# Substitutions in a nanobody against a DUF2846 protein

The target is the DUF2846 domain-containing protein from Aquabacterium sp.

Target sequence: MRRLASRTDSGRIVVVRGQWGDLRGVAEPLLGGEPLQQMIPYSAFAVDVPAGRHQLSTGTDSTAATVDVAAGSVVAVELRRRLDTRDAYDVVPLGRQEAQTLMQGIRVLGLFDRTAPAAGGPRL

Starting nanobody sequence: QVQLQESGGGLVQAGGSLRLSCAASGSGFSIIFMGWYRQAPGKEREQVAGILSTGNTNYADSVKGRFTISRDNDTVYLQMNSLKPEDTAVYYCAAAFVSRYNPYLFLAYWGQGTQVTVSS

All structures and effects described here come from computed predictions, and none is measured.

## Trial 1

Q: What does p.Phe33Leu, in the binder's CDR1, do to the starting design?

A: Predicted affinity decreases. Leucine keeps the position hydrophobic but gives up the aromatic ring. Neither design can be placed reliably on the target, so contacts cannot explain the loss. The starting design remains the running best.

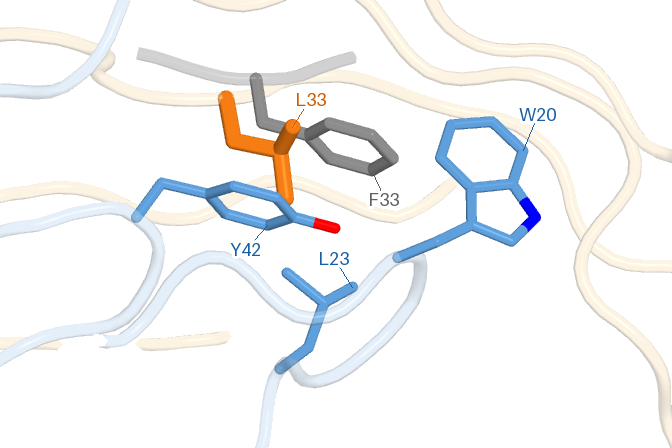
The site of p.Phe33Leu, with the old side chain in gray, the new one in orange, and target Trp20, Leu23 and Tyr42 in blue. These views use one predicted model apiece and draw its polar contacts as dashes; the discussion ignores those that don't recur across predictions.

## Trial 2

Q: What happens when a CDR2 substitution joins that one, in p.Phe33Leu + p.Leu52Val?

A: The pair is predicted to bind worse than the starting design and is dropped. Both side chains shrink, perhaps removing useful hydrophobic surface, but there is no dependable model of the complex to check this against.

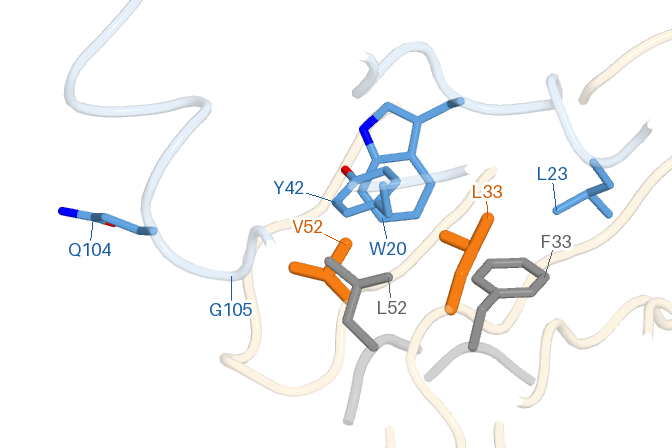
The substitutions p.Phe33Leu + p.Leu52Val, with target Trp20, Leu23, Tyr42, Gln104 and Gly105.

## Trial 3

Q: How does the design respond to more bulk in CDR2 and CDR3, through p.Gly50Ile + p.Val98Tyr?

A: Computed binding goes down. A branched side chain replaces glycine and an aromatic ring replaces valine. The binding geometry is uncertain before and after, and neither substitution can be blamed alone. The starting design stays.

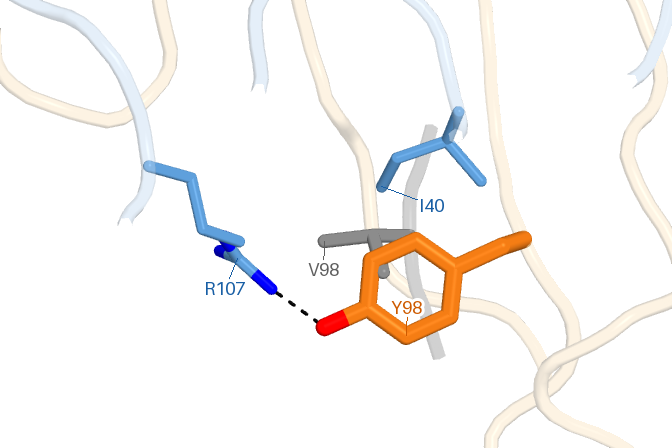
A view of p.Val98Tyr with target Ile40 and Arg107.

## Trial 4

Q: What comes of a larger ring in CDR2, with p.Tyr59Trp?

A: Predicted binding is essentially unchanged. The tryptophan finds no consistent partner on the target, which may be why its extra surface adds nothing. It is not carried forward.

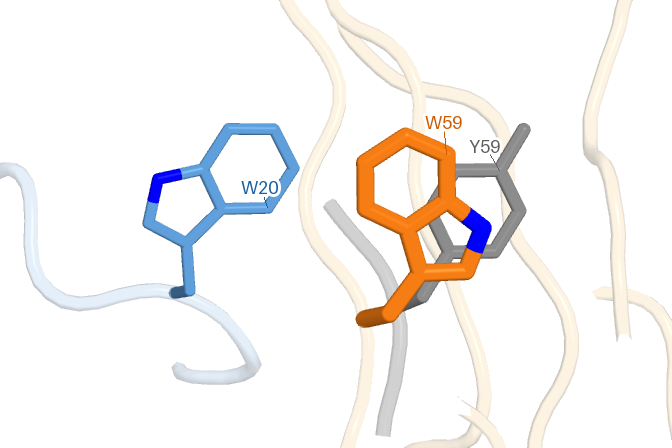
The substitution p.Tyr59Trp, shown with target Trp20.

## Trial 5

Q: What is the effect of p.Phe33Tyr + p.Tyr104Arg, in CDR1 and CDR3?

A: Predicted affinity increases, and this design becomes the running best. The nanobody now has a well-defined position on the target. Binder Tyr33 rests against target Trp20, Leu23 and Tyr42, an aromatic and hydrophobic patch that suits a flat ring. Binder Arg104, long and rich in hydrogen-bond donors, forms a hydrogen bond with target Gln37. Because the substitutions arrive together, the gain belongs to the pair.

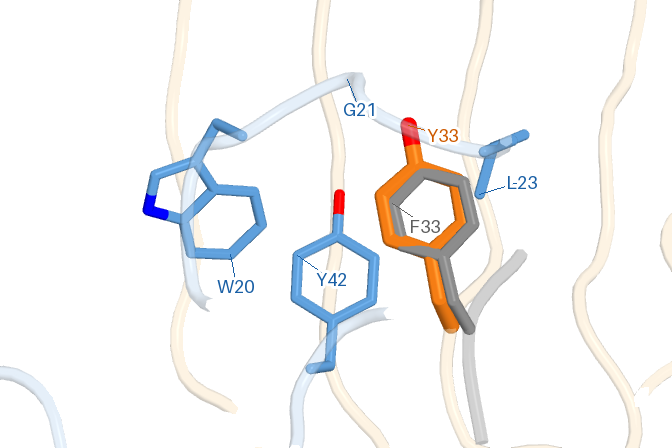
A close view of p.Phe33Tyr with target Trp20, Gly21, Leu23 and Tyr42.

## Trial 6

Q: With Tyr33 and Arg104 in the binder, what does p.Pro103Tyr do in CDR3?

A: Computed binding stays about level. The proline only grazes target Ile40, whereas the tyrosine lies against target Leu109. A ring on a leucine is reasonable chemistry, so the contacts alone do not explain the lack of gain. The running best keeps its proline.

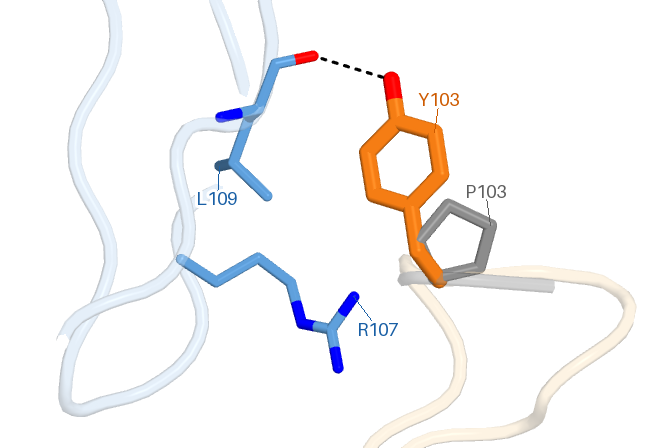
The site of p.Pro103Tyr with target Arg107 and Leu109.

## Trial 7

Q: What follows when p.Phe106Gly removes a CDR3 side chain?

A: Predicted binding is improved, and Gly106 joins the running best. The phenylalanine sits against target Ile40 and Pro41, while the glycine merely brushes Ile40. Elsewhere, however, binder Gln47 gains a hydrogen bond to target Tyr42, and binder Arg104 settles against target Gln37.

Losing the ring, or gaining a more flexible backbone, may let the nanobody seat itself better. Binder Arg45 also comes near target Arg24, a pairing of positive charges whose cost is apparently outweighed.

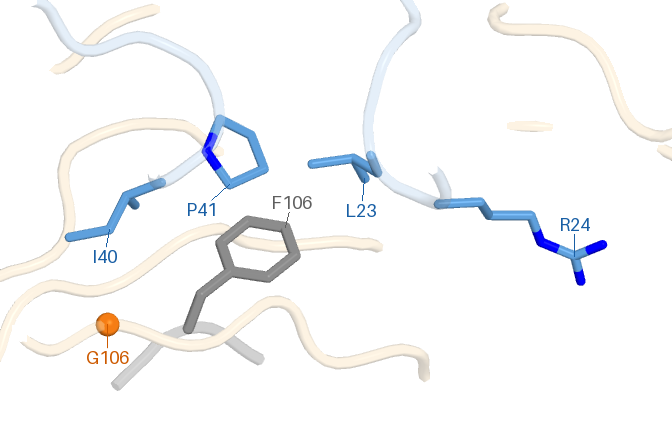
The substitution p.Phe106Gly with target Leu23, Arg24, Ile40 and Pro41.

## Trial 8

Q: How does a shorter polar residue fare in CDR2, with p.Asn58Ser?

A: Predicted affinity decreases, so the binder retains Asn58. Both asparagine and serine lie against target Trp20, and the differences appear elsewhere: binder Asn56 loses its packing with target Gln104, as does binder Ala108 with target Leu23. This suggests that a small local change can shift the fit of the wider interface.

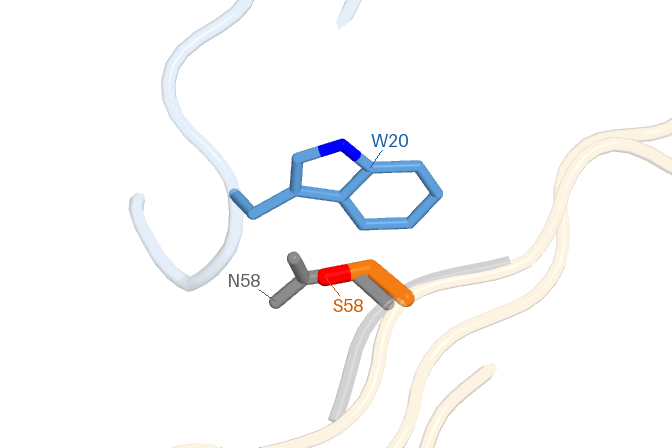
A view of p.Asn58Ser with target Trp20.

## Trial 9

Q: What does p.Ala96Val do at the base of CDR3?

A: Computed binding goes up, and Val96 is carried forward. Alanine makes light contact with target Leu23 and Pro41. Valine's contact is still light but extends to target Ile40 and Tyr42, and binder Val98 now packs against target Leu109. The added methyl groups plausibly fill spare room over a hydrophobic surface and help position the loop.

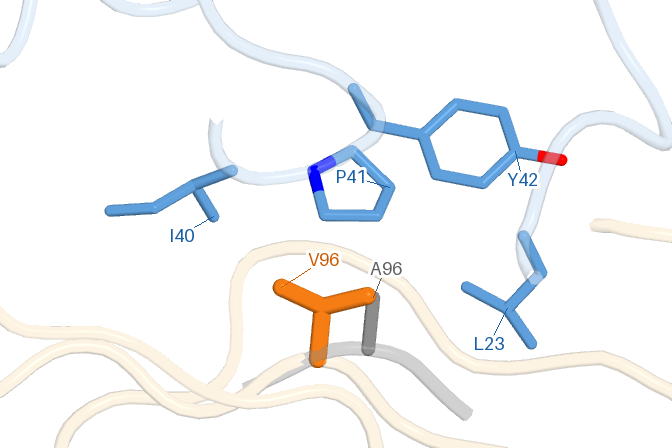
The site of p.Ala96Val with target Leu23, Ile40, Pro41 and Tyr42.

## Trial 10

Q: What is the result of p.Tyr33Ala in CDR1?

A: This design is predicted to bind far worse and is set aside. The tyrosine lies against target Trp20, Leu23 and Tyr42, a span that alanine's methyl group is too small to cover. The nanobody no longer has a reliable placement, which suggests that the ring anchors the interface.

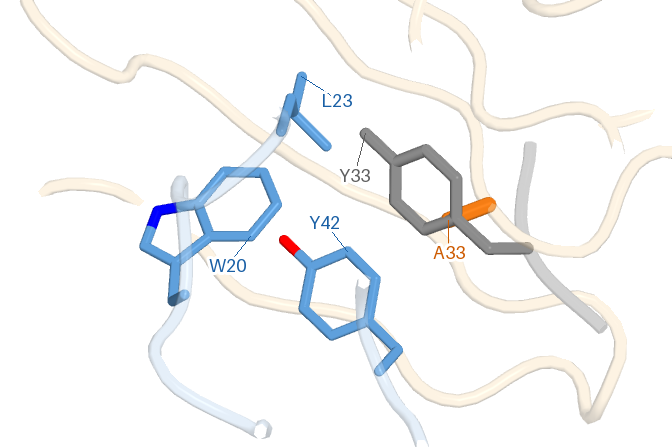
A close view of p.Tyr33Ala with target Trp20, Leu23 and Tyr42.

## Trial 11

Q: What does p.Gly50Ile, in CDR2, do on its own to the running best?

A: Predicted affinity decreases sharply. Binder Gly50 lies just within reach of target Trp20, and with isoleucine there is no convincing arrangement of the complex. A likely reading is that glycine leaves space for the target's large indole ring, which a branched side chain would crowd. The glycine stays.

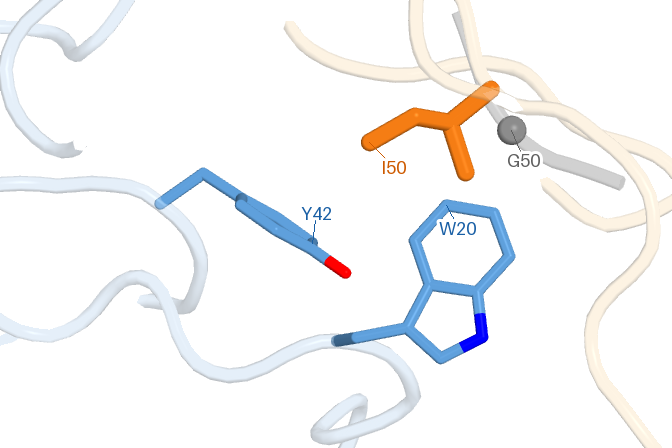
The substitution p.Gly50Ile with target Trp20 and Tyr42.

## Trial 12

Q: How do the neighbouring CDR2 substitutions p.Gly50Leu + p.Ile51Phe turn out?

A: Predicted binding is greatly reduced, and neither is kept. Both original residues skim target Trp20, and with the larger pair the nanobody's position becomes uncertain. Leucine branches farther from the backbone than isoleucine but may crowd the same space. Its effect cannot be separated from that of the phenylalanine.

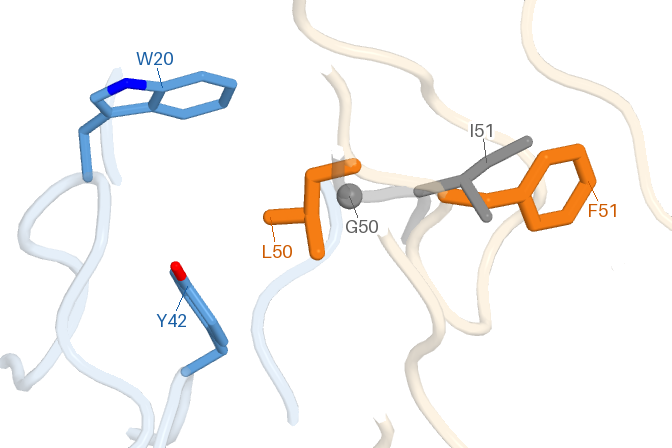
The sites of p.Gly50Leu + p.Ile51Phe with target Trp20 and Tyr42.

## Trial 13

Q: What about p.Asn58Met + p.Leu105Arg, in CDR2 and CDR3?

A: Computed binding goes down, leaving the running best as it is. Methionine keeps asparagine's contact with target Trp20 and also reaches target Tyr42. Arginine, like the leucine it replaces, hardly meets target Ile40.

Meanwhile, binder Tyr33 and Leu52 lose their packing against target Trp20, and binder Tyr37 its packing against target Gly21. Methionine may make its new contact at the expense of those residues, although the added charge could also contribute.

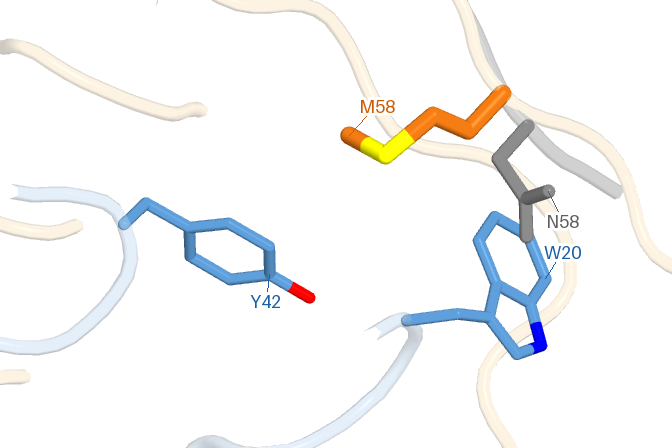
A view of p.Asn58Met with target Trp20 and Tyr42.

## Trial 14

Q: What does a single added methyl group do in CDR2, with p.Gly50Ala?

A: The design is predicted to bind worse, so the binder keeps Gly50. Alanine meets target Trp20 more fully than glycine does, and binder Tyr37 gains a hydrogen bond to the backbone of target Gly21. Yet binder Tyr33 no longer packs against Trp20. The methyl group seems to displace a more valuable contact, a milder form of the crowding inferred for isoleucine.

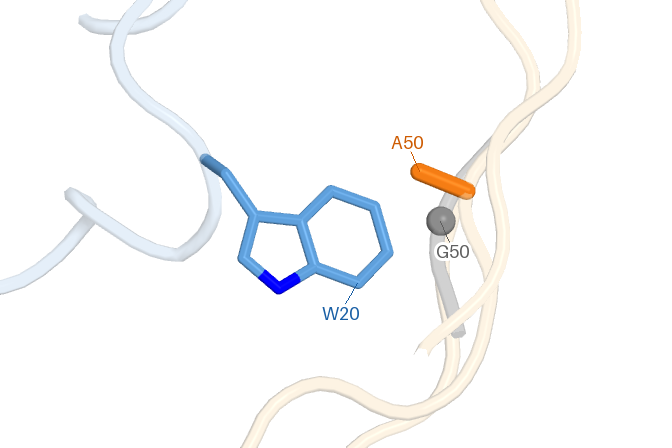
The site of p.Gly50Ala with target Trp20.

## Trial 15

Q: How does an aliphatic side chain compare with an aromatic one in CDR1, with p.Tyr33Leu?

A: Predicted affinity decreases steeply, and the tyrosine is retained. With leucine in place of the ring that meets target Trp20, Leu23 and Tyr42, the complex has no dependable geometry. Together with trials 1 and 10, this suggests that hydrophobicity alone is insufficient here and that a broad aromatic face matters.

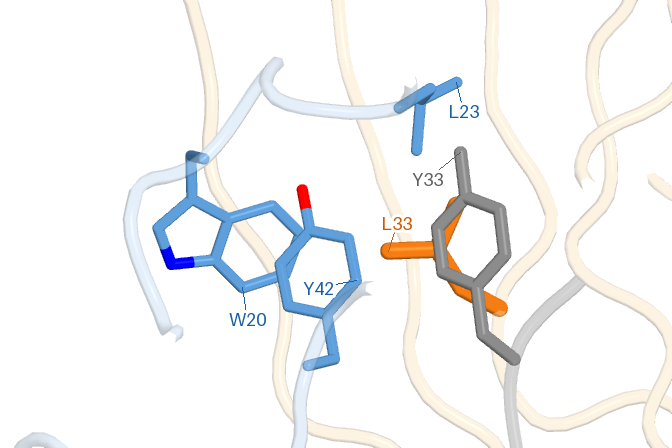
The substitution p.Tyr33Leu with target Trp20, Leu23 and Tyr42.

## What the target wants from a binder

The best design overall carries p.Phe33Tyr + p.Ala96Val + p.Tyr104Arg + p.Phe106Gly. It is predicted to bind far better than the starting design, and its interface is modelled with confidence.

Final sequence: QVQLQESGGGLVQAGGSLRLSCAASGSGFSIIYMGWYRQAPGKEREQVAGILSTGNTNYADSVKGRFTISRDNDTVYLQMNSLKPEDTAVYYCAAVFVSRYNPRLGLAYWGQGTQVTVSS

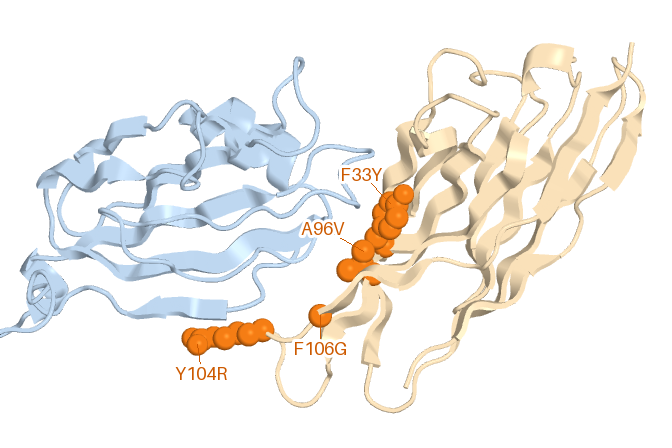
The whole final complex, with the target in pale blue, the binder in pale orange, and side chains that differ from the start as orange spheres.

The predictions favor an interface built around target Trp20, Leu23 and Tyr42. Aromatic binder Tyr33 covers this patch, while binder Gln47, Leu52 and Asn58 gather around Trp20. The binder's framework also takes part: Gln47 hydrogen-bonds to target Tyr42 and the Gly21 backbone, the rings of Tyr37 and Trp110 meet target Leu23, and Glu44 forms a salt bridge with target Arg86.

In CDR3, the predictions favor a compact hydrophobic valine at 96 and glycine over phenylalanine at 106. Binder Val98 and Pro103 offer nonpolar surface to target Leu109. Binder Arg104, never tested alone, lies along target Gln37 and Phe112 and hydrogen-bonds to the backbone of target Leu111. In the other loops, binder Ser30 hydrogen-bonds to target Arg107, binder Ile32 rests against that arginine, and binder Thr54 meets target Gly105.

The predictions disfavor a small or aliphatic residue at binder position 33, serine at 58, and every side chain tried in place of Gly50. Above all, they favor keeping the ring of binder Tyr33 against target Trp20 and leaving that tryptophan room.